Nanobody variants against a GntR regulator-like protein

Target, a GntR regulator-like protein from Pseudomonadota: MHSTTSKRAAILAMQPLYLQIKDDIRANIVEGTYKADDKLPSEHEMVLMYNASRTTIRQSIKDLQNEGLVYTIPGKGTFISRPKVSQTLLSLQGFGEAMSPNGHETYSTIISQRYGIADKLVQNKLRLTQSQIFELQRIRYLDREPISLDVTYLPSDVGSKLENEDLTGKDLFMLLESRLGIALGNAEVQLEAILAGDNLAHLLNIEQGSPILRMERLTYTSLGVPLDFEYLYYRGDYLKYSLLLSRHGG

Starting nanobody, numbered sequentially along the chain: EVQLVESGGGLVQPGGSLRLSCAASGFTISKYFMSWVRQAPGKGLEWIGRIALLGGTNYNPSLKSLVTISRDNSKNTLYLQMNSLRAEDTATYYCARALAVSDSDGTEYGALDYWGQGTTVTVSS

Folding the sequences together gives this model.
């Protein structure tokens, strides 16, 4: 009354094997048995361990990679990714402001800080009457990992008041409010997915073609005057945004 | 030889709890996907859930709140904990070992290649 009679019915009831293997590995990541940067067994070892074909194992790993749960270093192996840091979109917060309550360490390095010529789009966004702009480019770090490139455009007169401030250790929004006395109001945000180009990949220590969450943010003063226009390029494997929506605007 | 022996079945009242055991011999339980499956009288087979080689579990969504699969590798034994039992949970419960089987497109599935004789659970008020 054994195995042969039931085999085909059981197959029809079960997931493909590559999904089962993926779920097994994911469960151990979620439970914490596998920790960030732990090395998974090699593909060959997994073929033997799971008694599955190489194609099945490669599909499982590819799916975990696409979900951002693992990463591969050629010649070195496959490793557990860090879990994404969740951030809310319900209120306007600076990077350090958003991350510090959760116990994350934040800092930045400056790539460039200069006066330049704003292109037409930046001029229009900031309602500038002249093309001169203060441009700040920073790499933002969370728990010692580079997680975003921030390209910030400010009117030149605002930027000149910040040029001697500590832009590596202090939050820009806090500087605008506490040092410059500028009351912040609303911000307009647009989000889109892009792929990392070569330069962005080098700056963020990721592979070319890696997913990027690109935020365009225009921040206004409390009086409705455009103040700060930014392109924020977040690693897609590190950060996610969440929010609770009501059906009726509540 | 490969053997799977289920035990722990019996009569239980609605709302009660029961833990089934599956003693395995002839192979190492942690080297295979292992499943629990049940068959109510006059009904087809219903998959309950599985435990994977690294200990990850997956359950039939309709049963997820009622059941927990675990194992003790030192005893080579699989367990099914069932809580808040109902009359419709009356069935013969089987543990089974999976074997990879390919379909015509080359996709592998876990076919249940060896089953125990089952243990009967009766939930009766």
């Amino acid at each position: 009354m054994h195995s042969t009679t039931s085999k085909r019915a059981a197959i029809l009831a079960m997931q493909p094997l590559y999904l089962q293997i993926k779920d097994d590995i994911r469960a151990n990541i979620v439970e914490g048995t596998y920790k960030a940067d732990d090395k998974l067994p090699s593909e060959h070892e997994m073929v033997l361990m799971y008694n599955a074909s190489r194609t099945t194992i490669r599909q499982s790993i590819k799916d975990l990679q696409n979900e951002g749960l693992v990463y591969t270093i050629p010649g070195k192996g496959t490793f557990i990714s860090r879990p994404k840091v969740s951030q809310t979109l319900l209120s306007l917060q600076g990077f350090g402001e958003a991350m510090s309550p959760n116990g994350h360490e934040t800092y930045s390095t400056i790539i460039s800080q200069r006066y330049g010529i704003a292109d037409k789009l930046v001029q229009n966004k900031l309602r500038l009457t002249q093309s001169q702009i203060f441009e700040l480019q920073r790499i933002r770090y969370l728990d010692r990992e580079p997680i975003s490139l921030d390209v910030t455009y400010l009117p030149s007169d605002v930027g000149s008041k910040l040029e001697n401030e500590d832009l590596t250790g202090k939050d820009l929004f806090m500087l605008l409010e506490s040092r410059l006395g500028i009351a912040l109001g609303n911000a307009e945000v647009q989000l889109e997915a892009i792929l990392a180009g070569d330069n962005l990949a080098h700056l963020l220590n990721i592979e070319q073609g890696s997913p990027i969450l690109r935020m365009e943010r225009l921040t206004y003063t409390s009086l409705g005057v455009p103040l700060d226009f930014e392109y924020l390029y977040y690693r897609g494997d590190y950060l996610k945004y969440s929010l609770l929506l009501s059906r009726h605007g509540g | 030889e490969v053997q799977l022996v289920e035990s722990g079945g019996g009569l239980v009242q609605p709302g009660g709890s029961l833990r089934l055991s599956c003693a395995a011999s002839g192979f190492t339980i942690s080297k295979y996907f292992m499943s629990w499956v049940r068959q109510a009288p006059g009904k087809g087979l219903e998959w309950i859930g599985r435990i994977a080689l690294l200990g990850g579990t997956n359950y039939n969504p309709s049963l997820k709140s009622l059941v927990t699969i675990s194992r003790d590798n030192s005893k080579n034994t699989l367990y099914l904990q069932m809580n808040s039992l109902r009359a419709e949970d009356t069935a013969t419960y089987y543990c089974a070992r999976a074997l990879a089987v390919s379909d015509s497109d080359g996709t592998e599935y876990g076919a249940l290649d060896y089953w125990g004789q089952g243990t009967t659970v009766t939930v009766s008020s």

All structures and binding effects described here were computed, and none was measured.

1. The first change, p.Leu54Tyr, replaced a CDR2 leucine that lay against target Asp24, Tyr34 and Met49 and formed backbone hydrogen bonds to Asp24 and Asn28. Predicted recognition of the target was poorer. The variant could not be placed reliably, and the larger, rigid ring may have fitted this site badly.

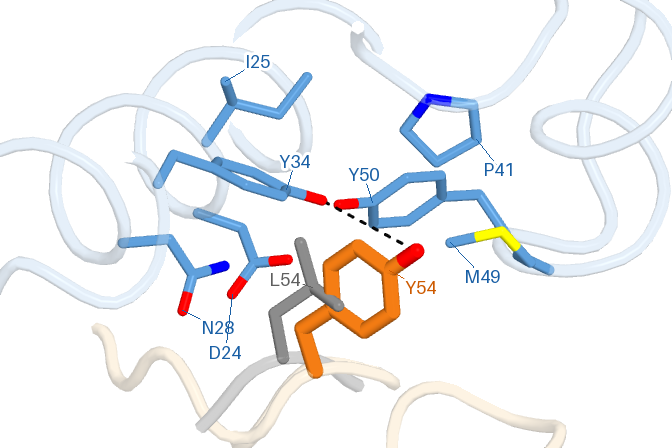
Binder p.Leu54Tyr (old side chain gray, new orange) is shown with target residues in blue, including Asp24, Asn28, Tyr34 and Met49. Dashes in these pictures mark polar contacts in a single prediction; the discussion ignores those that don't recur across predictions.

2. Next came p.Leu53Phe in CDR2, where leucine rested on target Tyr50 and its backbone hydrogen-bonded to Asp24. The change was predicted to hurt binding. No dependable model of the complex emerged, so crowding by the aromatic ring was only a possible cause.

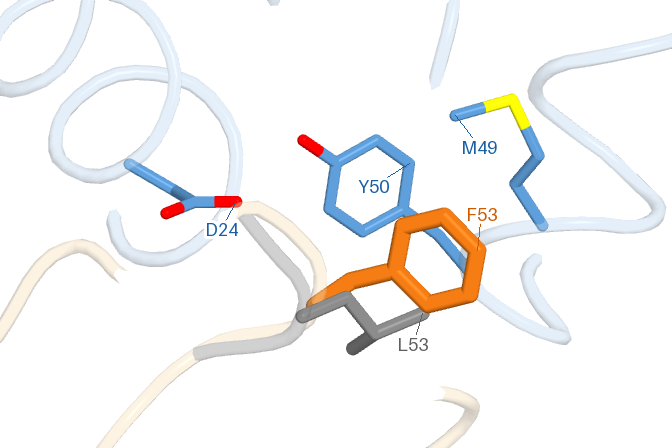
Binder p.Leu53Phe is shown with target Asp24, Met49 and Tyr50.

3. With p.Leu54Ile, an isomer replaced the leucine contacting target Asp24, Asn28, Tyr34 and Met49. The variant was expected to bind more weakly than the parent sequence, the best design up to that step. Its placement was uncertain. Isoleucine is similarly hydrophobic but branches nearer the backbone, suggesting that shape mattered here.

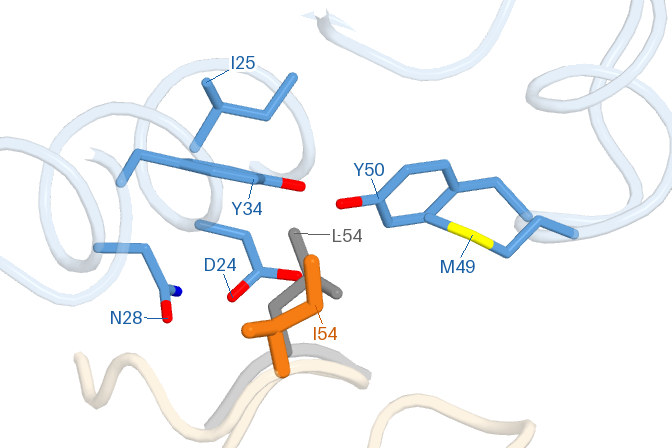
Binder p.Leu54Ile is overlaid on the parent pose, with target residues including Asp24, Tyr34 and Met49.

4. The p.Ala52Arg change put a long, positive side chain in place of a CDR2 alanine that sat against target Asp24. The target was predicted to be held about equally tightly, and alanine stayed. Arginine kept that contact, formed salt bridges with target Asp24 and Glu31, and hydrogen-bonded to Asn28. However, the binder shifted, and its Phe33 left target Leu17, Gln20 and Ile21 for Asp24. The lost packing may have offset the polar gains.

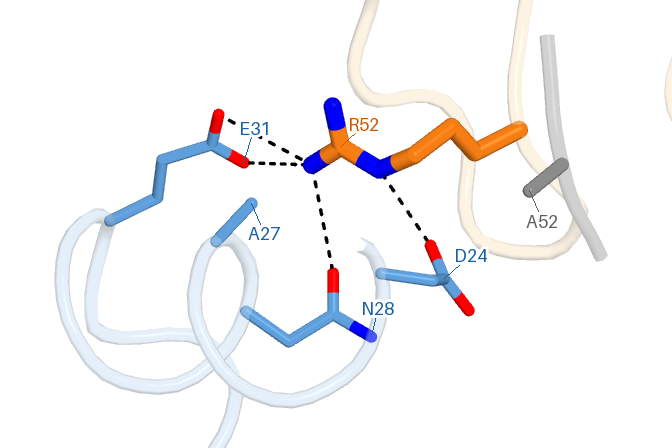
Binder p.Ala52Arg is shown with target Asp24, Ala27, Asn28 and Glu31.

5. In CDR3, p.Tyr109Gly removed a ring that lay on target loop residues Gln15 and Pro16. Computed recognition was far poorer. No trustworthy pose was found. Aromatic rings pack well against proline, and glycine probably gave up that support while loosening CDR3.

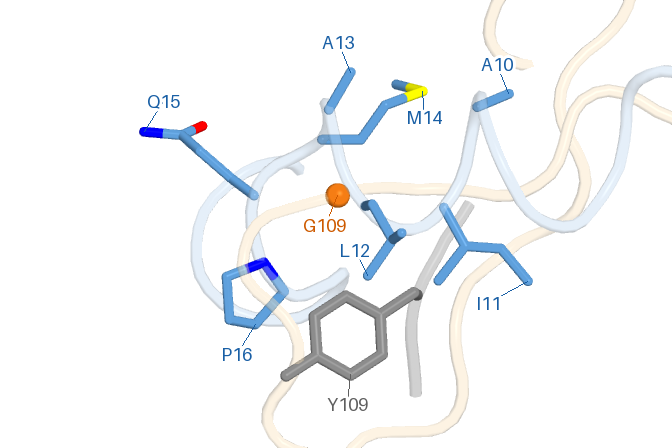
Binder p.Tyr109Gly is overlaid on the parent pose, with target Ala10 through Pro16.

6. The p.Leu53Ile change moved the branch point of the side chain resting on target Tyr50. It was predicted to help binding and entered the parent sequence. Isoleucine retained both that packing and the backbone hydrogen bond to target Asp24, so the contacts did not explain the gain.

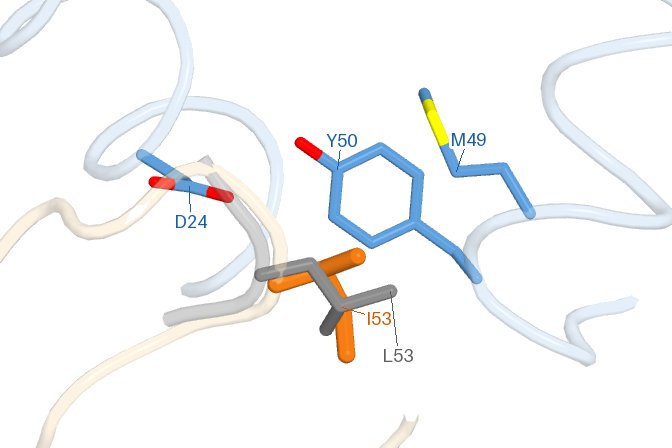
Binder p.Leu53Ile is shown with target Asp24, Met49 and Tyr50.

7. With p.Tyr109Asp, a short acidic side chain replaced the ring on target Gln15 and Pro16. The variant was expected to bind far more weakly than the parent sequence. Aspartate only skimmed target Met14 through Leu17. As with glycine, loss of the broad packing surface was the likely cause.

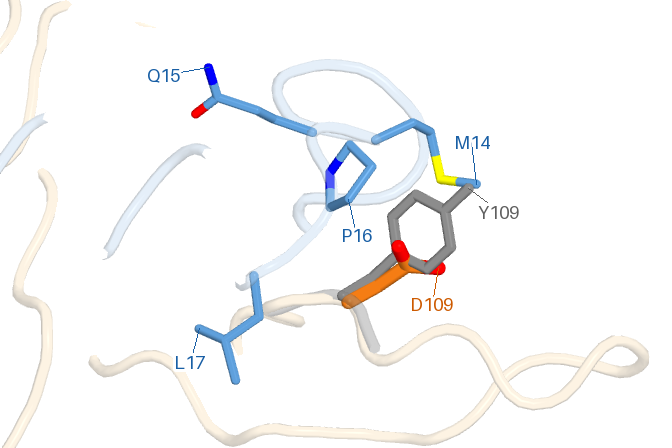
Binder p.Tyr109Asp is shown with target Met14, Gln15, Pro16 and Leu17.

8. The p.Ala100Val change enlarged a CDR3 residue that just reached target Leu17 and Asn51. The target was predicted to be held more tightly, and Val100 joined Ile53 in the parent sequence. Valine packed against target Leu17, its extra methyl groups probably filling a small hydrophobic gap.

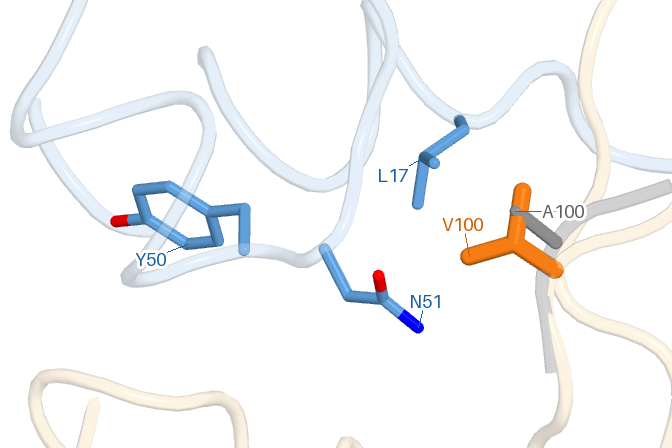
Binder p.Ala100Val is shown with target Leu17, Tyr50 and Asn51.

9. In CDR1, p.Lys31Arg replaced a lysine that grazed target Met49. Predicted recognition was essentially intact, and the parent sequence kept lysine. Arginine made the same faint contact, consistent with a charge-preserving swap at the edge of the interface.

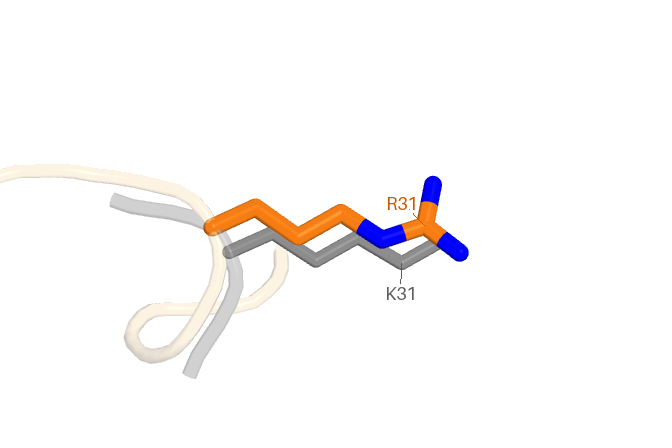
Binder p.Lys31Arg is shown, with no target residue near enough to draw.

10. This step applied p.Leu54Ile to the updated parent sequence, whose leucine contacted target Tyr50 as well as Asp24, Asn28, Tyr34 and Met49. The change again hurt modelled binding. Isoleucine had no lasting contact with the target, and the binder moved. Its Phe33 traded target Leu17 and Gln20 for Asn51, and its Val37 left target Leu12. Binder Gln3 and Asn58 met target Thr5 and Tyr50, respectively. Leucine's shape therefore seemed to help seat the whole nanobody.

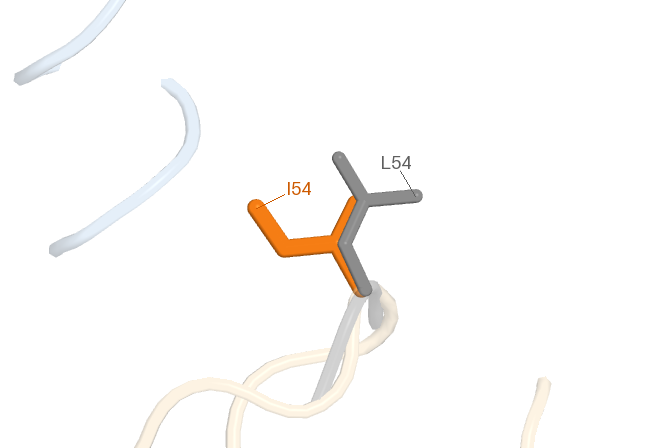
Binder p.Leu54Ile is shown with the parent overlaid on the variant's pose and no target residue near enough to draw.

11. The p.Gly110Asp change added a carboxylate in CDR3, where glycine lightly touched target Gln20. The variant was expected to bind far more weakly. Aspartate only brushed target Ile11, Leu12, Ala13 and Gln20. Binder Phe33 lost its packing on target Leu17 and Gln20, and binder Arg50 lost its hydrogen bond to target Gln15. An unpaired charge was probably costly in these largely nonpolar surroundings.

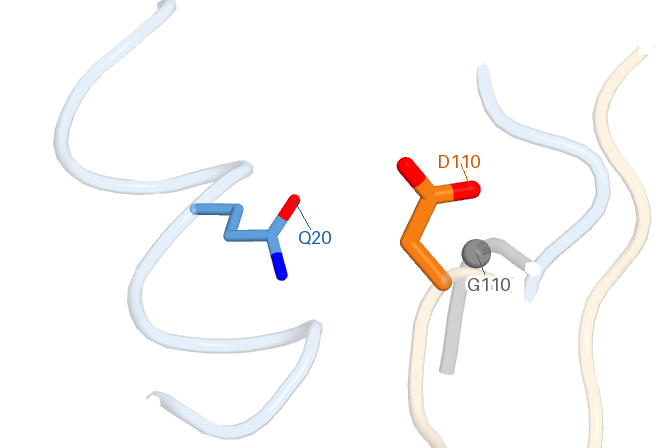
Binder p.Gly110Asp is shown with target Gln20.

12. With p.Phe33Asn, a small amide replaced the CDR1 ring set against target Leu17, Gln20 and Tyr50. The target was predicted to be held far more weakly. The binding arrangement was unresolved, but asparagine presumably lacked the hydrophobic area to span these helical residues.

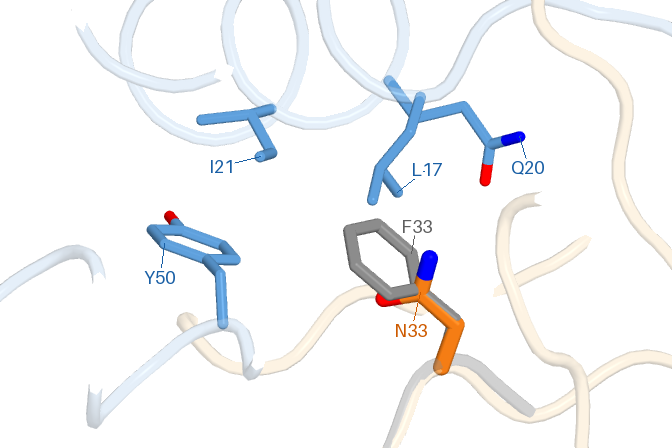
Binder p.Phe33Asn is overlaid on the parent pose, with target Leu17, Gln20, Ile21 and Tyr50.

13. The p.Val100Leu change lengthened the side chain lying against target Leu17. Computed recognition was much poorer. Leucine made only glancing contact with target Leu17 and Asn51, and binder Val37 and Leu45 came away from target Leu12. The site appeared to suit valine's size and shape, with alanine too small and leucine too long.

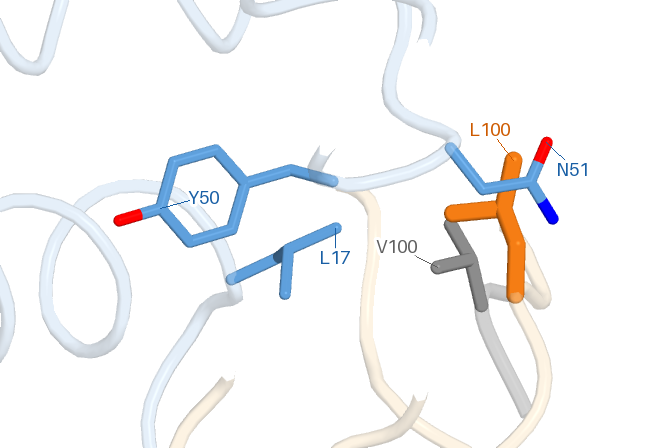
Binder p.Val100Leu is shown with target Leu17, Tyr50 and Asn51.

14. In CDR3, p.Leu112Thr replaced a leucine that leaned on target Leu12. The change was predicted to hurt binding. Threonine lost that contact and only grazed target Arg8, probably being too short and polar to cover the target's leucine.

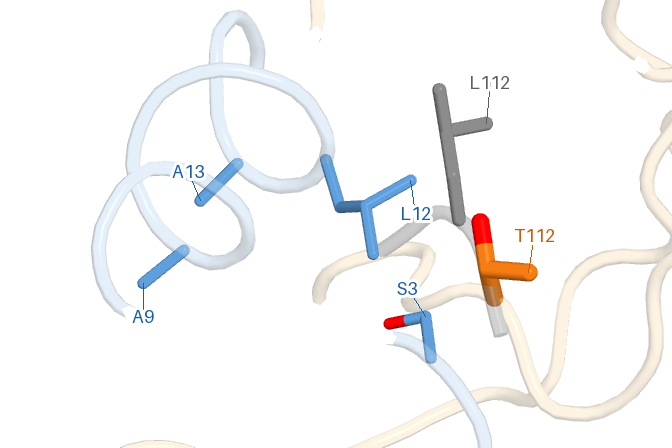
Binder p.Leu112Thr is shown with target Ser3, Ala9, Leu12 and Ala13.

15. The p.Asp113Leu change removed the charge from a CDR3 residue with no persistent target contact. The variant was expected to bind about as tightly as the parent sequence and was not carried forward. Leucine found no stable partner either, suggesting a position that contributed little, although binder Leu45 lost its packing on target Leu12.

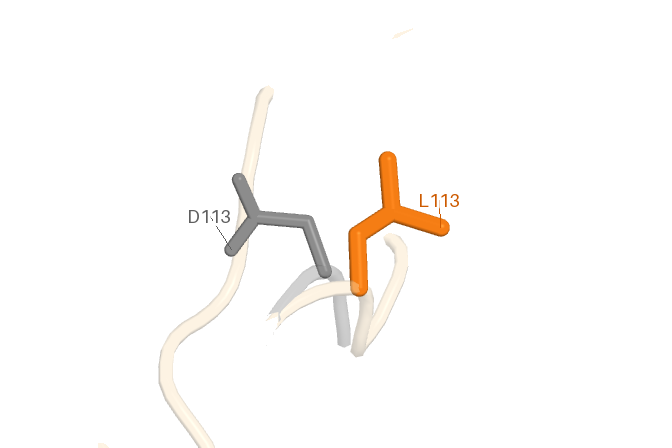
Binder p.Asp113Leu is shown with the parent overlaid on the variant's pose and no target residue near enough to draw.

16. With p.Gly110Leu, a hydrophobic residue replaced the glycine that just reached target Gln20. The target was predicted to be held more tightly, and the change was kept. Leucine settled against target Leu17 and Gln20. Binder Leu45 left target Leu12, while binder Arg50 lost its hydrogen bond to target Gln15 and its packing on Gln20. The new nonpolar contact, which aspartate had not supplied, apparently outweighed these losses.

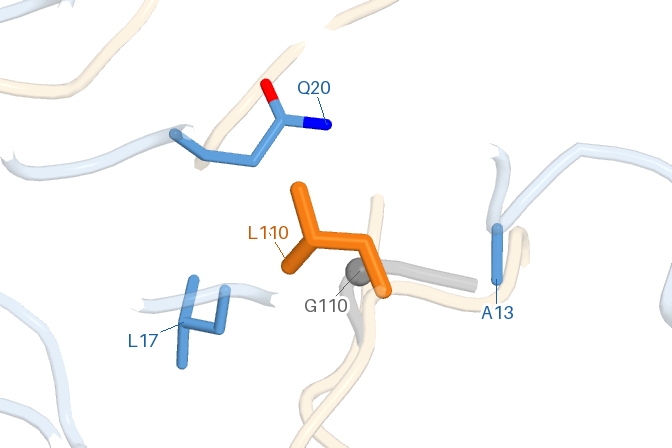
Binder p.Gly110Leu is shown with target Ala13, Leu17 and Gln20.

17. In CDR2, p.Asn58Ala trimmed a side chain that brushed target Gln15 and Asp23. Predicted recognition was about the same, and asparagine stayed. Alanine made no consistent contact, while binder Tyr114 gained one with target Ser6. The amide seemed to add little.

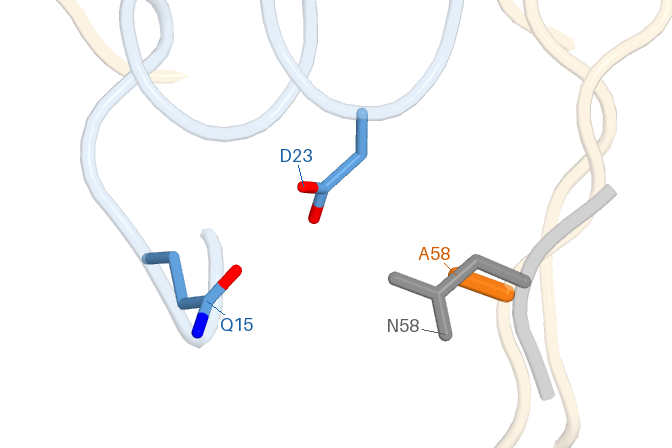
Binder p.Asn58Ala is shown with target Gln15 and Asp23.

The best design of the series carried p.Leu53Ile, p.Ala100Val and p.Gly110Leu. Its predicted binding was far better than that of the starting nanobody, and its interface was modelled with confidence.

Final nanobody: EVQLVESGGGLVQPGGSLRLSCAASGFTISKYFMSWVRQAPGKGLEWIGRIAILGGTNYNPSLKSLVTISRDNSKNTLYLQMNSLRAEDTATYYCARALVVSDSDGTEYLALDYWGQGTTVTVSS

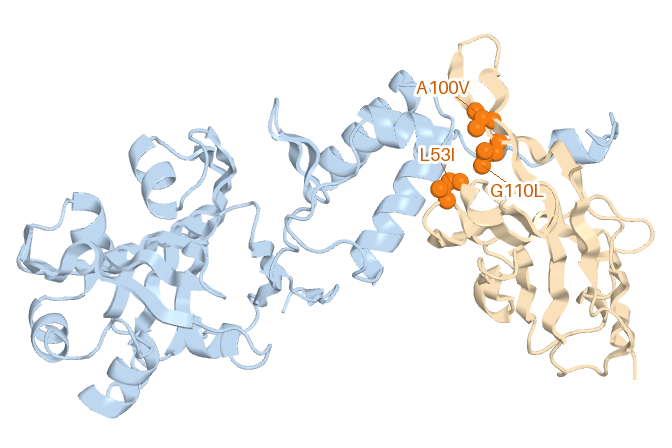
The final complex is shown with the target pale blue, the binder pale orange and side chains differing from the start as orange spheres.

Overall, the predictions favored closely fitted hydrophobic side chains around target Leu17, Gln20 and Tyr50. On the binder, that meant aromatic Phe33, compact Val100, Leu110, Ile53 and Leu54, with the last two preferring opposite isomers. They also favored binder Tyr109 on target Gln15 and Pro16, and binder Leu112 on target Leu12.

Other modelled contacts were not tested directly. The CDR2 backbone hydrogen-bonded to target Asp24 and Asn28, and binder Arg50 to target Gln20. Binder Glu108 paired its backbone with that of target Leu17 and hydrogen-bonded to target Ser53 and Thr56. Framework Trp47 and Trp115 covered target Leu12 and Arg8, respectively.

In the binder, the predictions disfavored replacing the rings at 33 or 109 with small residues, adding rings at 53 or 54, and using isoleucine at 54, leucine at 100, aspartate at 110 or threonine at 112. Extra salt bridges from position 52 and peripheral changes at 31, 58 and 113 brought no clear predicted gain.